The target is a GST C-terminal domain-containing protein, of which the sequence here may be a single domain. Its binding site is a largely helical surface, with nonpolar and aromatic side chains interspersed with charged ones.

Target sequence: MAKQAQVIADGMCDACVLVFFENQREYPSKEWTDRQLRKVRGGLKALDGLVGERQFIIGNSLTLADIAAGCVLGYMTVRFKIFDWRAEFPRLAAYTDRLEERPSFKDSAPYPQTIKDKIV

Starting binder, a 76-residue helical minibinder: SDEVIDKLEEIIEKMKKVDKDSPEGVFEALRLFQEAFEVVSEEGDDEEVSDEILDKILRLNNLFQNLVEEFSKKHQ

Predicted starting complex, target first:
């Protein structure tokens, strides 16, 4: 179960980064970008099914499955604007928001005000 | 375990040294981030993750996110 979520999240991260760089090219390939976007949407659908309305993917505690899913969904919250994934998958959006309310996730959020050098 | 923590610290140090000015460096950082998950999964898939392991993984996530953000600012 946790490995399944990890593999889904890994594939989503790969596709998101590939789209990020393709969109910076002078003449982005629509066909190639659409292929990567289908992978992202497929991954979102799979994660939505794994999470459903639960607090955690596995049991009643935070596992590697939730960390993997939370990290890719957090990336997408910040950087993925190609389509409104949060509107399309509202249960995943709520799940992401709940994870990011945890102190550990808040403390590691990218770009806290003027604390960039603190990570050293 | 201490062995997993040591491996995660090595990955953190490697991520700090990637080439922040190239796509290859960004993909290496992504690969390092994914390697961290593999290292942790060797301890058990469905177990609750310790606070220390969680902190290390989220620190790697922060390093990766900051790297992508900085790359984006330079190439807009």
């Amino acid at each position: 179960m946790a490995k399944q979520a990890q593999v889904i999240a890994d594939g989503m991260c790969d596709a998101c980064v590939l789209v990020f760089f393709e969109n910076q090219r002078e003449y982005p390939s629509k066909e190639w970008t659409d292929r990567q976007l289908r992978k992202v949407r497929g991954g979102l659908k799979a994660l939505d099914g794994l999470v459903g309305e639960r607090q955690f993917i596995i049991g009643n505690s935070l596992t590697l499955a939730d960390i993997a899913a939370g990290c890719v969904l957090g990336y997408m919250t910040v950087r993925f604007k190609i389509f409104d994934w949060r509107a399309e998958f509202p249960r995943l959006a709520a799940y992401t928001d709940r994870l990011e309310e945890r102190p550990s996730f808040k403390d590691s959020a990218p770009y806290p005000q003027t604390i960039k050098d603190k990570i050293v | 375990s201490d062995e997993v923590i040591d491996k995660l610290e090595e990955i953190i140090e490697k991520m700090k040294k990637v080439d922040k000015d190239s796509p290859e460096g960004v993909f290496e950082a992504l690969r390092l981030f994914q390697e961290a998950f593999e290292v942790v999964s060797e301890e058990g898939d469905d177990e609750e993750v310790s606070d220390e392991i969680l902190d290390k993984i989220l620190r790697l996530n922060n390093l990766f996110q900051n790297l992508v953000e900085e790359f984006s600012k330079k190439h807009q």

All structures and binding outcomes here were computed, with no assay behind them. Each step changed the binder and was compared with the parent sequence, the best design up to that point.

The first step combined E47F, L54A, I57E and E70D. Binder Leu54 had rested on target Leu62, Ile67 and Ser104, and binder Ile57 on Ile67; the two glutamates had contributed little contact. With these changes, the binder was predicted to hold the target less firmly, and the parent sequence stayed. Binder Ala54 and Glu57 only grazed the target. Shrinking one side chain and charging another probably left this nonpolar patch poorly covered.

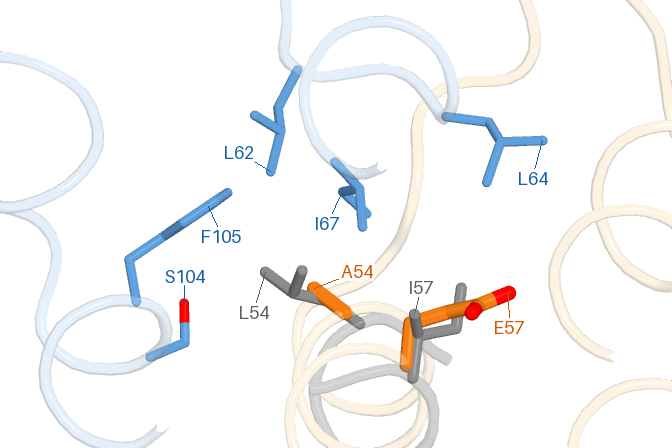
L54A and I57E beside target Leu62, Ile67 and Ser104, with old side chains gray, new ones orange and target residues blue. The close-ups each come from a single predicted structure, whose polar contacts are dashed; the description keeps to bonds found in a majority of the models.

Next came E47M and N66H. Binder Glu47 had brushed target Leu62, Thr63 and Leu64, while binder Asn66 had brushed target Pro110 and Tyr111. When the pair was introduced, predicted binding held steady, and neither change was kept. The methionine remained peripheral and the histidine found no lasting partner, suggesting that little depended on either position.

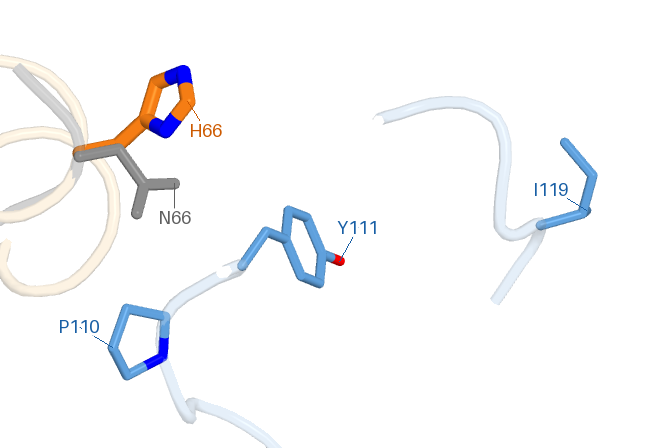
N66H near target Pro110, Tyr111 and Ile119.

F33Y, L58V, F64L and V68F altered four packing residues. In that order, they had lain against target Cys71; Ser104 and Phe105; Tyr75; and Phe20, Tyr75 and Arg79. This set weakened predicted binding greatly and was dropped. The binder could not be placed reliably, leaving no new contacts to read. Resizing several nonpolar side chains at once may have spoiled the fit.

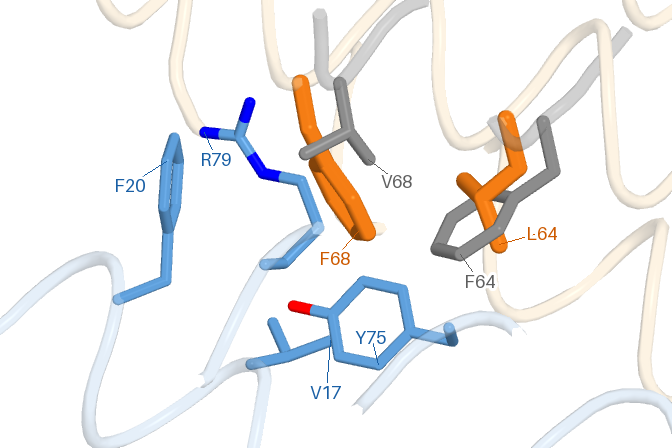
V68F and F64L with target Val17, Phe20, Tyr75 and Arg79.

L30R and L58I followed. Binder Leu30 had touched target Cys13, Asp14 and Val17, and binder Leu58 had touched target Ser104 and Phe105. The changes made predicted binding weaker and were not retained. Binder Arg30 formed salt bridges with target Asp10 and Asp14, but binder Gln34 lost its hydrogen bonds to them. Binder Ile58 lay on target Phe105 and Ser108. The arginine may merely have traded polar contacts, or the branched isoleucine may have fitted less well.

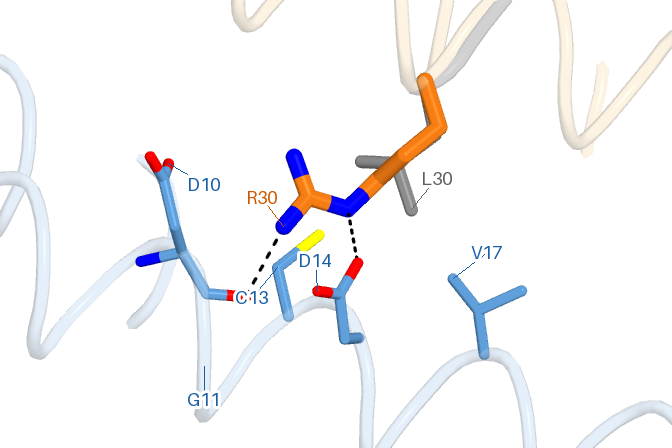
L30R with target Asp10, Cys13, Asp14 and Val17.

The next step made V26Y, E38Q, E47Q and E48R. Binder Val26 had packed against target Phe21, and binder Glu38 had paired with target Lys3 and hydrogen-bonded to Gln6. Binder Glu48 had touched target Ser61, with Glu47 at the fringe. With these changes, the modelled binder held the target far less firmly, and they were discarded. No dependable arrangement emerged. Crowding by the tyrosine and removal of the charge facing Lys3 were both possible causes.

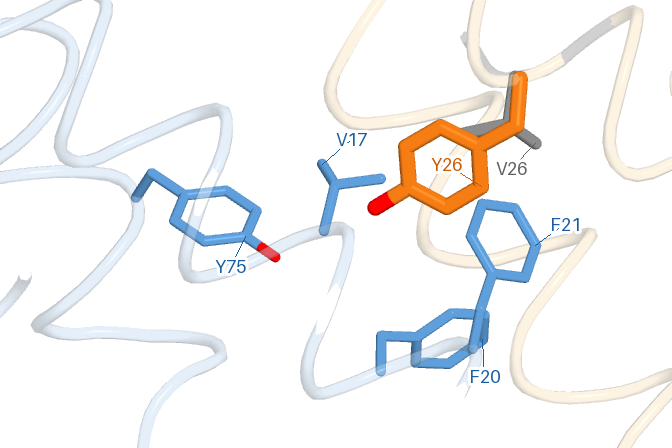
V26Y among target Val17, Phe20, Phe21 and Tyr75.

N61D and F64Y changed binder Asn61, which had sat on target Cys71, and binder Phe64, which had sat on target Tyr75. When they were introduced, predicted binding declined sharply, so the parent sequence remained. The position of the binder was uncertain. A new charge or hydroxyl could have been costly to bury against this surface without a partner.

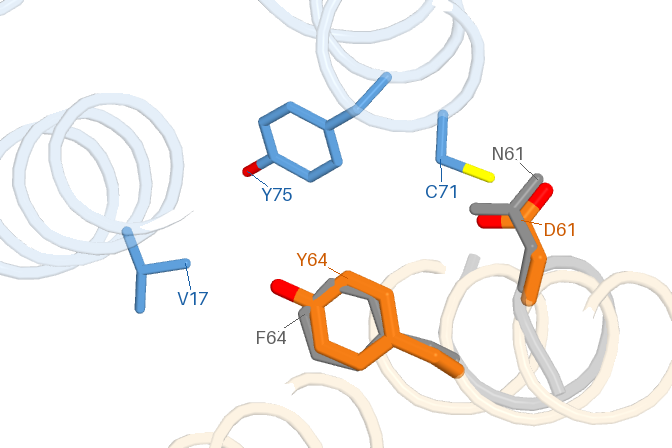
N61D and F64Y near target Val17, Cys71 and Tyr75.

F37N, N61G, Q65N and V68T came next. Binder Phe37 had spanned target Gln6, Leu64, Ile67 and Ala68, and binder Asn61 had touched target Cys71. Binder Gln65 had packed on target Tyr75 and Pro110 and hydrogen-bonded to Arg79, while binder Val68 had met target Phe20, Tyr75 and Arg79. The combination greatly weakened computed binding and was set aside. It gave no trustworthy complex, plausibly because smaller or more polar side chains stripped away too much packing.

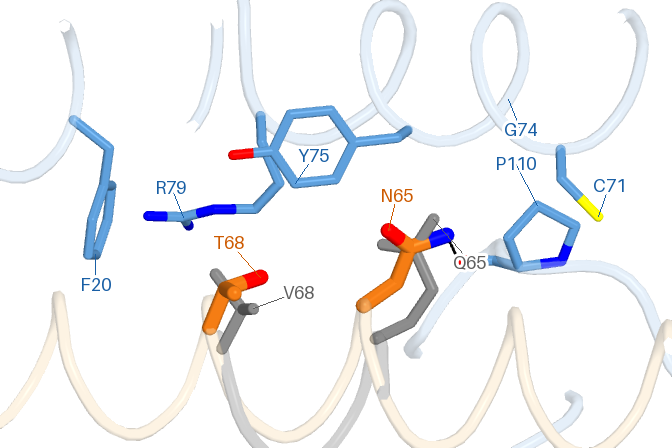
Q65N and V68T with target Phe20, Tyr75, Arg79 and Pro110.

Another step joined F33I, Q34E, S41L and I57Y. Binder Phe33 had contacted target Cys71, binder Gln34 had hydrogen-bonded to target Asp14 and the Asp10 backbone, and binder Ile57 had contacted target Ile67. Binder Ser41 had only skimmed the target. These changes made predicted binding much weaker and were rejected. Although the binder had no clear placement, repulsion between its new glutamate and the target aspartates was a likely contributor.

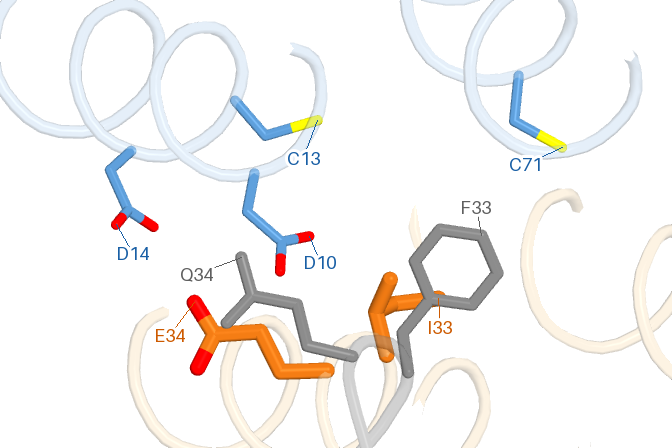
Q34E and F33I with target Asp10, Cys13, Asp14 and Cys71.

E69D and F71Y were then tried. Binder Glu69 had formed a salt bridge with target Arg79 and touched Tyr111, while binder Phe71 had lain on target Phe20 and Phe21. With this pair, the binder was predicted to hold the target more firmly, and it became the parent sequence. Binder Asp69 kept the salt bridge and binder Tyr71 kept the aromatic packing. No new contact explained the gain, although a shorter acid might lose less freedom on binding.

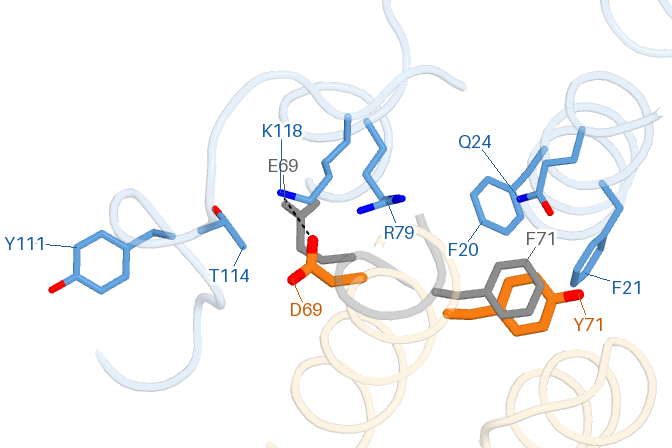
F71Y and E69D with target Phe20, Phe21, Arg79 and Tyr111.

The following step made L30K, N62A, Q65H and V68I. Binder Leu30 had covered target Cys13, Asp14 and Val17, and binder Asn62 had hydrogen-bonded to the target Ser108 backbone. Binder Gln65 had touched target Tyr75 and Pro110, and binder Val68 target Phe20 and Arg79. When these were introduced, predicted binding improved, and all four were carried forward.

Binder Lys30 formed salt bridges with target Asp10 and Asp14, and binder His65 hydrogen-bonded to target Arg79 while packing on Tyr75 and Pro110. Binder Ile68 kept the valine's partners; Ala62 made little contact. The new polar contacts may have helped, but arginine at 30 had reached the same aspartates, also at the expense of binder Gln34's hydrogen bonds, in a design that fared worse. Charge pairing alone was therefore an incomplete explanation.

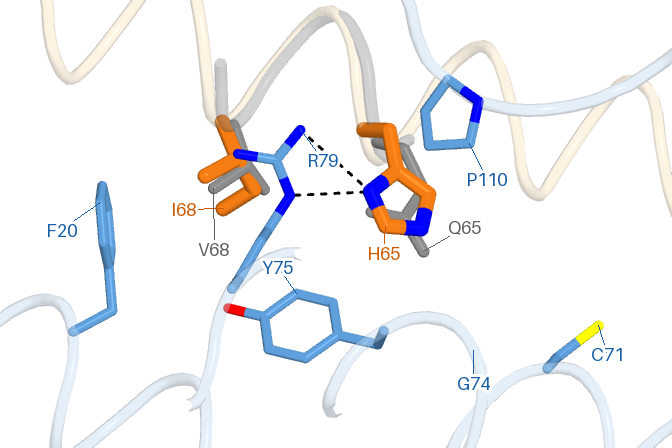
Q65H and V68I with target Phe20, Tyr75, Arg79 and Pro110.

D51E, I57V, L67T and S72E followed. Binder Asp51 and Leu67 had lacked stable target contacts, binder Ile57 had touched target Ile67, and binder Ser72 had touched target Phe20. This set strengthened predicted binding and became the parent sequence. Binder Glu51 reached target Arg102 in a salt bridge, while binder Val57 and Glu72 kept the existing packing and Thr67 stayed clear. The longer acid's reach was a plausible source of the gain, though it was not tested alone.

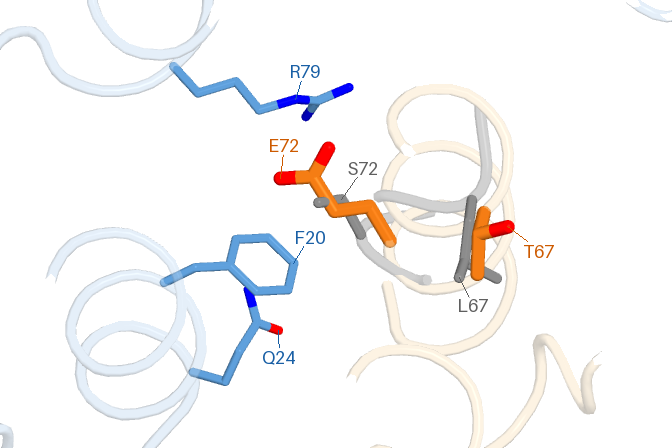
S72E and L67T shown with target Phe20, Gln24 and Arg79.

Next were E48Q, A62S, H65Y and E72Q. Binder Glu48 had touched target Ser61, binder Ala62 had skimmed target Ser108, binder His65 had engaged target Tyr75, Arg79 and Pro110, and binder Glu72 had touched target Phe20. The changes made predicted binding weaker and were not kept. Binder Ser62 gained a hydrogen bond to the target Ser108 backbone, and binder Gln72 one to target Arg79. However, binder Tyr65 lost the histidine's hold on Arg79, and binder Phe64 came off target Tyr75. The larger ring may have disturbed this cluster.

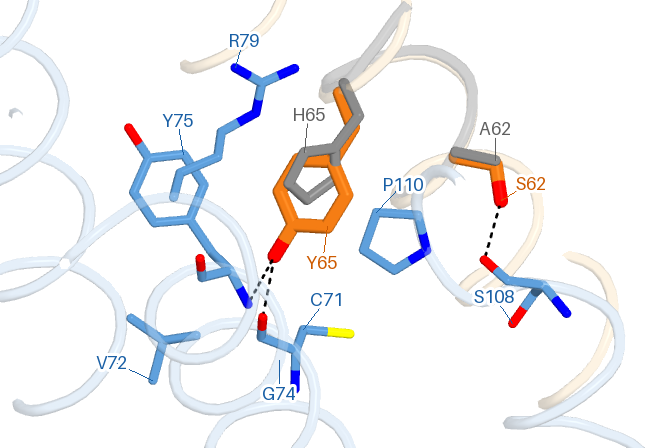
H65Y and A62S with target Tyr75, Arg79, Ser108 and Pro110.

F27V, K30N, N61Y and F64I were made together. Binder Phe27 had covered target Val17, Leu18 and Phe21, and binder Lys30 had paired with target Asp10 and Asp14. Binder Asn61 had touched target Cys71, and binder Phe64 target Cys13 and Tyr75. With these changes, the binder was predicted to hold the target far less firmly, and the parent sequence stayed. Binder Val27 hardly reached the target, Ile64 lost steady contact, and Asn30 replaced the salt bridges with a hydrogen bond to target Asp14. These losses apparently outweighed binder Tyr61's added contacts with target Pro110 and the Tyr75 backbone.

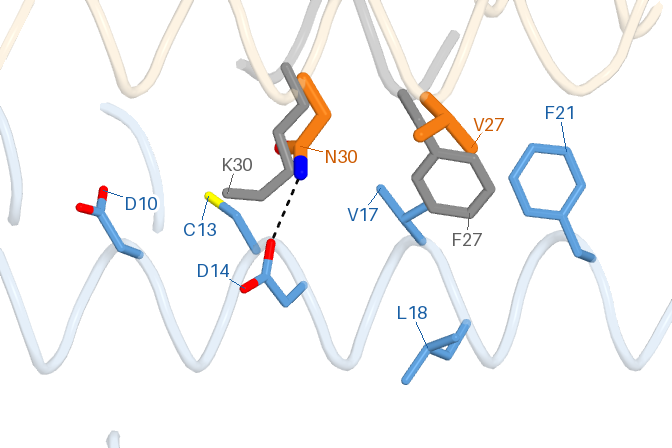
K30N and F27V with target Asp10, Asp14, Val17, Leu18 and Phe21.

Another step combined V26F, Q34E, E51Q and F64Y. These binder positions had respectively contacted target Phe21; Asp10; Arg102; and Cys13 and Tyr75. When the changes were introduced, predicted binding declined steeply, and they were dropped. Binder Phe26 spread onto target Val17 and Phe20, but binder Glu34 sat close to the like charges of target Asp10 and Asp14. Binder Gln51 exchanged the salt bridge for a hydrogen bond to target Ser104, and binder Tyr64 left target Tyr75. Poorer charge matching and disturbed aromatic packing probably both contributed.

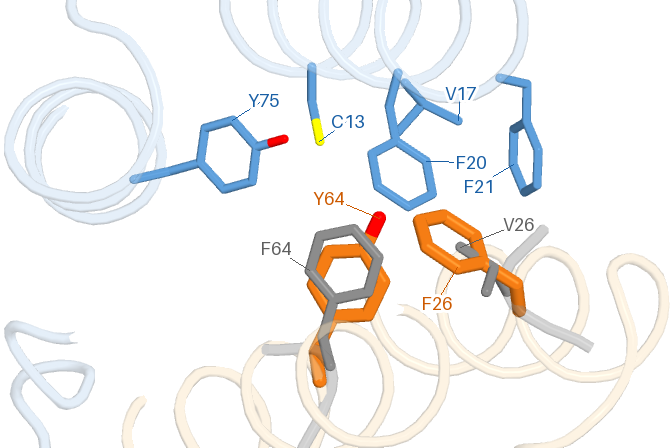
V26F and F64Y with target Cys13, Val17, Phe20, Phe21 and Tyr75.

V40F and S41K changed binder Val40, which had packed on target Leu64, and binder Ser41, which had grazed target Gln6 and Leu64. The pair left predicted binding about as it was and was not adopted. Binder Phe40 still touched Leu64, and Lys41 found no steady partner, suggesting an edge with room for bulk but little reward for it.

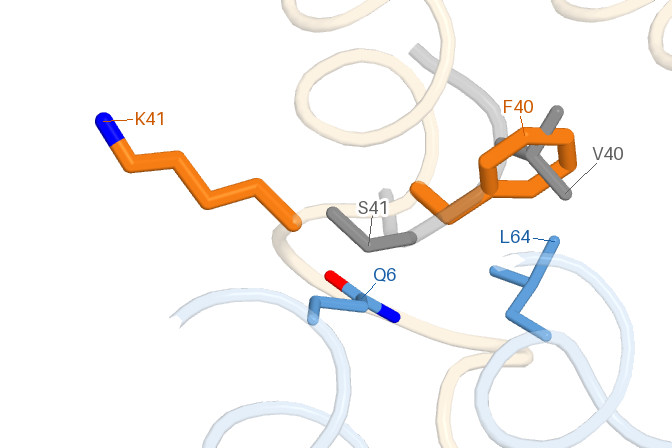
V40F and S41K beside target Gln6 and Leu64.

P23T, K30Y, D46Y and H65W came next. Binder Pro23 had touched target Phe21, and binder Lys30 had paired with target Asp10 and Asp14. Binder Asp46 had hydrogen-bonded to the target Ala2 backbone, and binder His65 had engaged target Tyr75, Arg79 and Pro110. These changes made predicted binding much weaker and were discarded. Binder Thr23 kept its packing and Tyr30 hydrogen-bonded to target Asp14, but the lysine's salt bridges were gone. Binder Tyr46 lost the backbone hydrogen bond, and Trp65 retained only target Tyr75. The larger rings seemed unable to replace the polar contacts they removed.

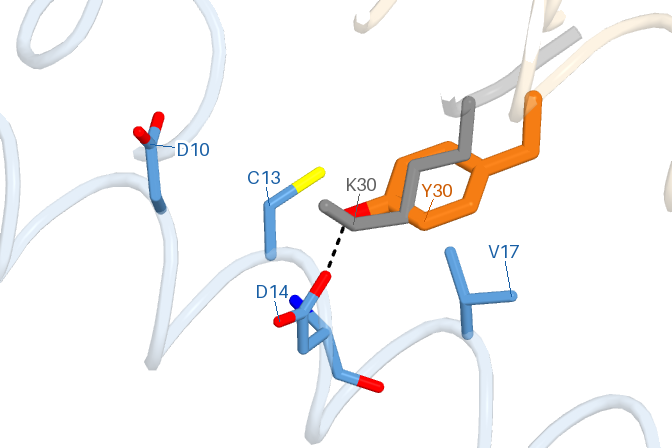
K30Y with target Asp10, Cys13, Asp14 and Val17.

The best design carried L30K, D51E, I57V, N62A, Q65H, L67T, V68I, E69D, F71Y and S72E. It was predicted to bind far better than the starting binder, with a confidently modelled interface.

Final sequence: SDEVIDKLEEIIEKMKKVDKDSPEGVFEAKRLFQEAFEVVSEEGDDEEVSEEILDKVLRLNALFHNTIDEYEKKHQ

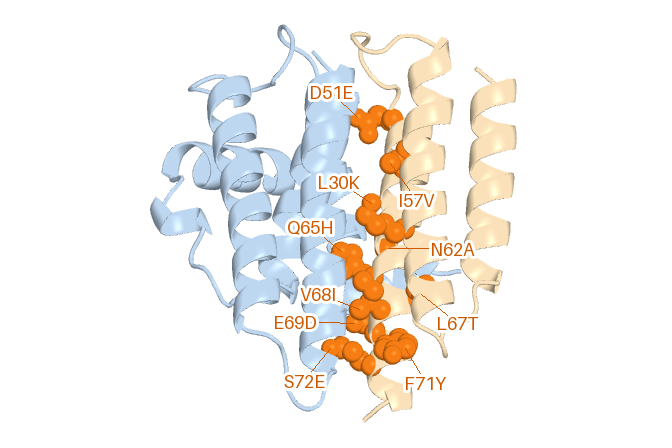
The final complex, with the target pale blue, the binder pale orange and side chains differing from the start as orange spheres.

The predictions favored broad nonpolar coverage of this target, although grouped changes left individual contributions uncertain. Binder Phe27 and Tyr71 supplied rings around target Phe21, Phe33 covered target Cys71, and Phe64 lay on target Cys13 and Tyr75. Binder Phe37, Val49, Leu54 and Val57 gathered around target Ile67, with Leu58 on target Phe105 and Ile68 on target Phe20 and Tyr75.

Among polar contacts, the predictions favored lysine at binder position 30 facing target Asp10 and Asp14, glutamate at 51 reaching target Arg102, and histidine at 65 with aspartate at 69 holding target Arg79. Binder positions 40, 41, 47 and 66 appeared tolerant. The choices to avoid, each seen only in designs with weaker predicted binding, were an acid at 34, large rings at 26 or 65, smaller side chains at 27, 37 or 54, and the replacements tried for Leu58, Asn61 and Phe64.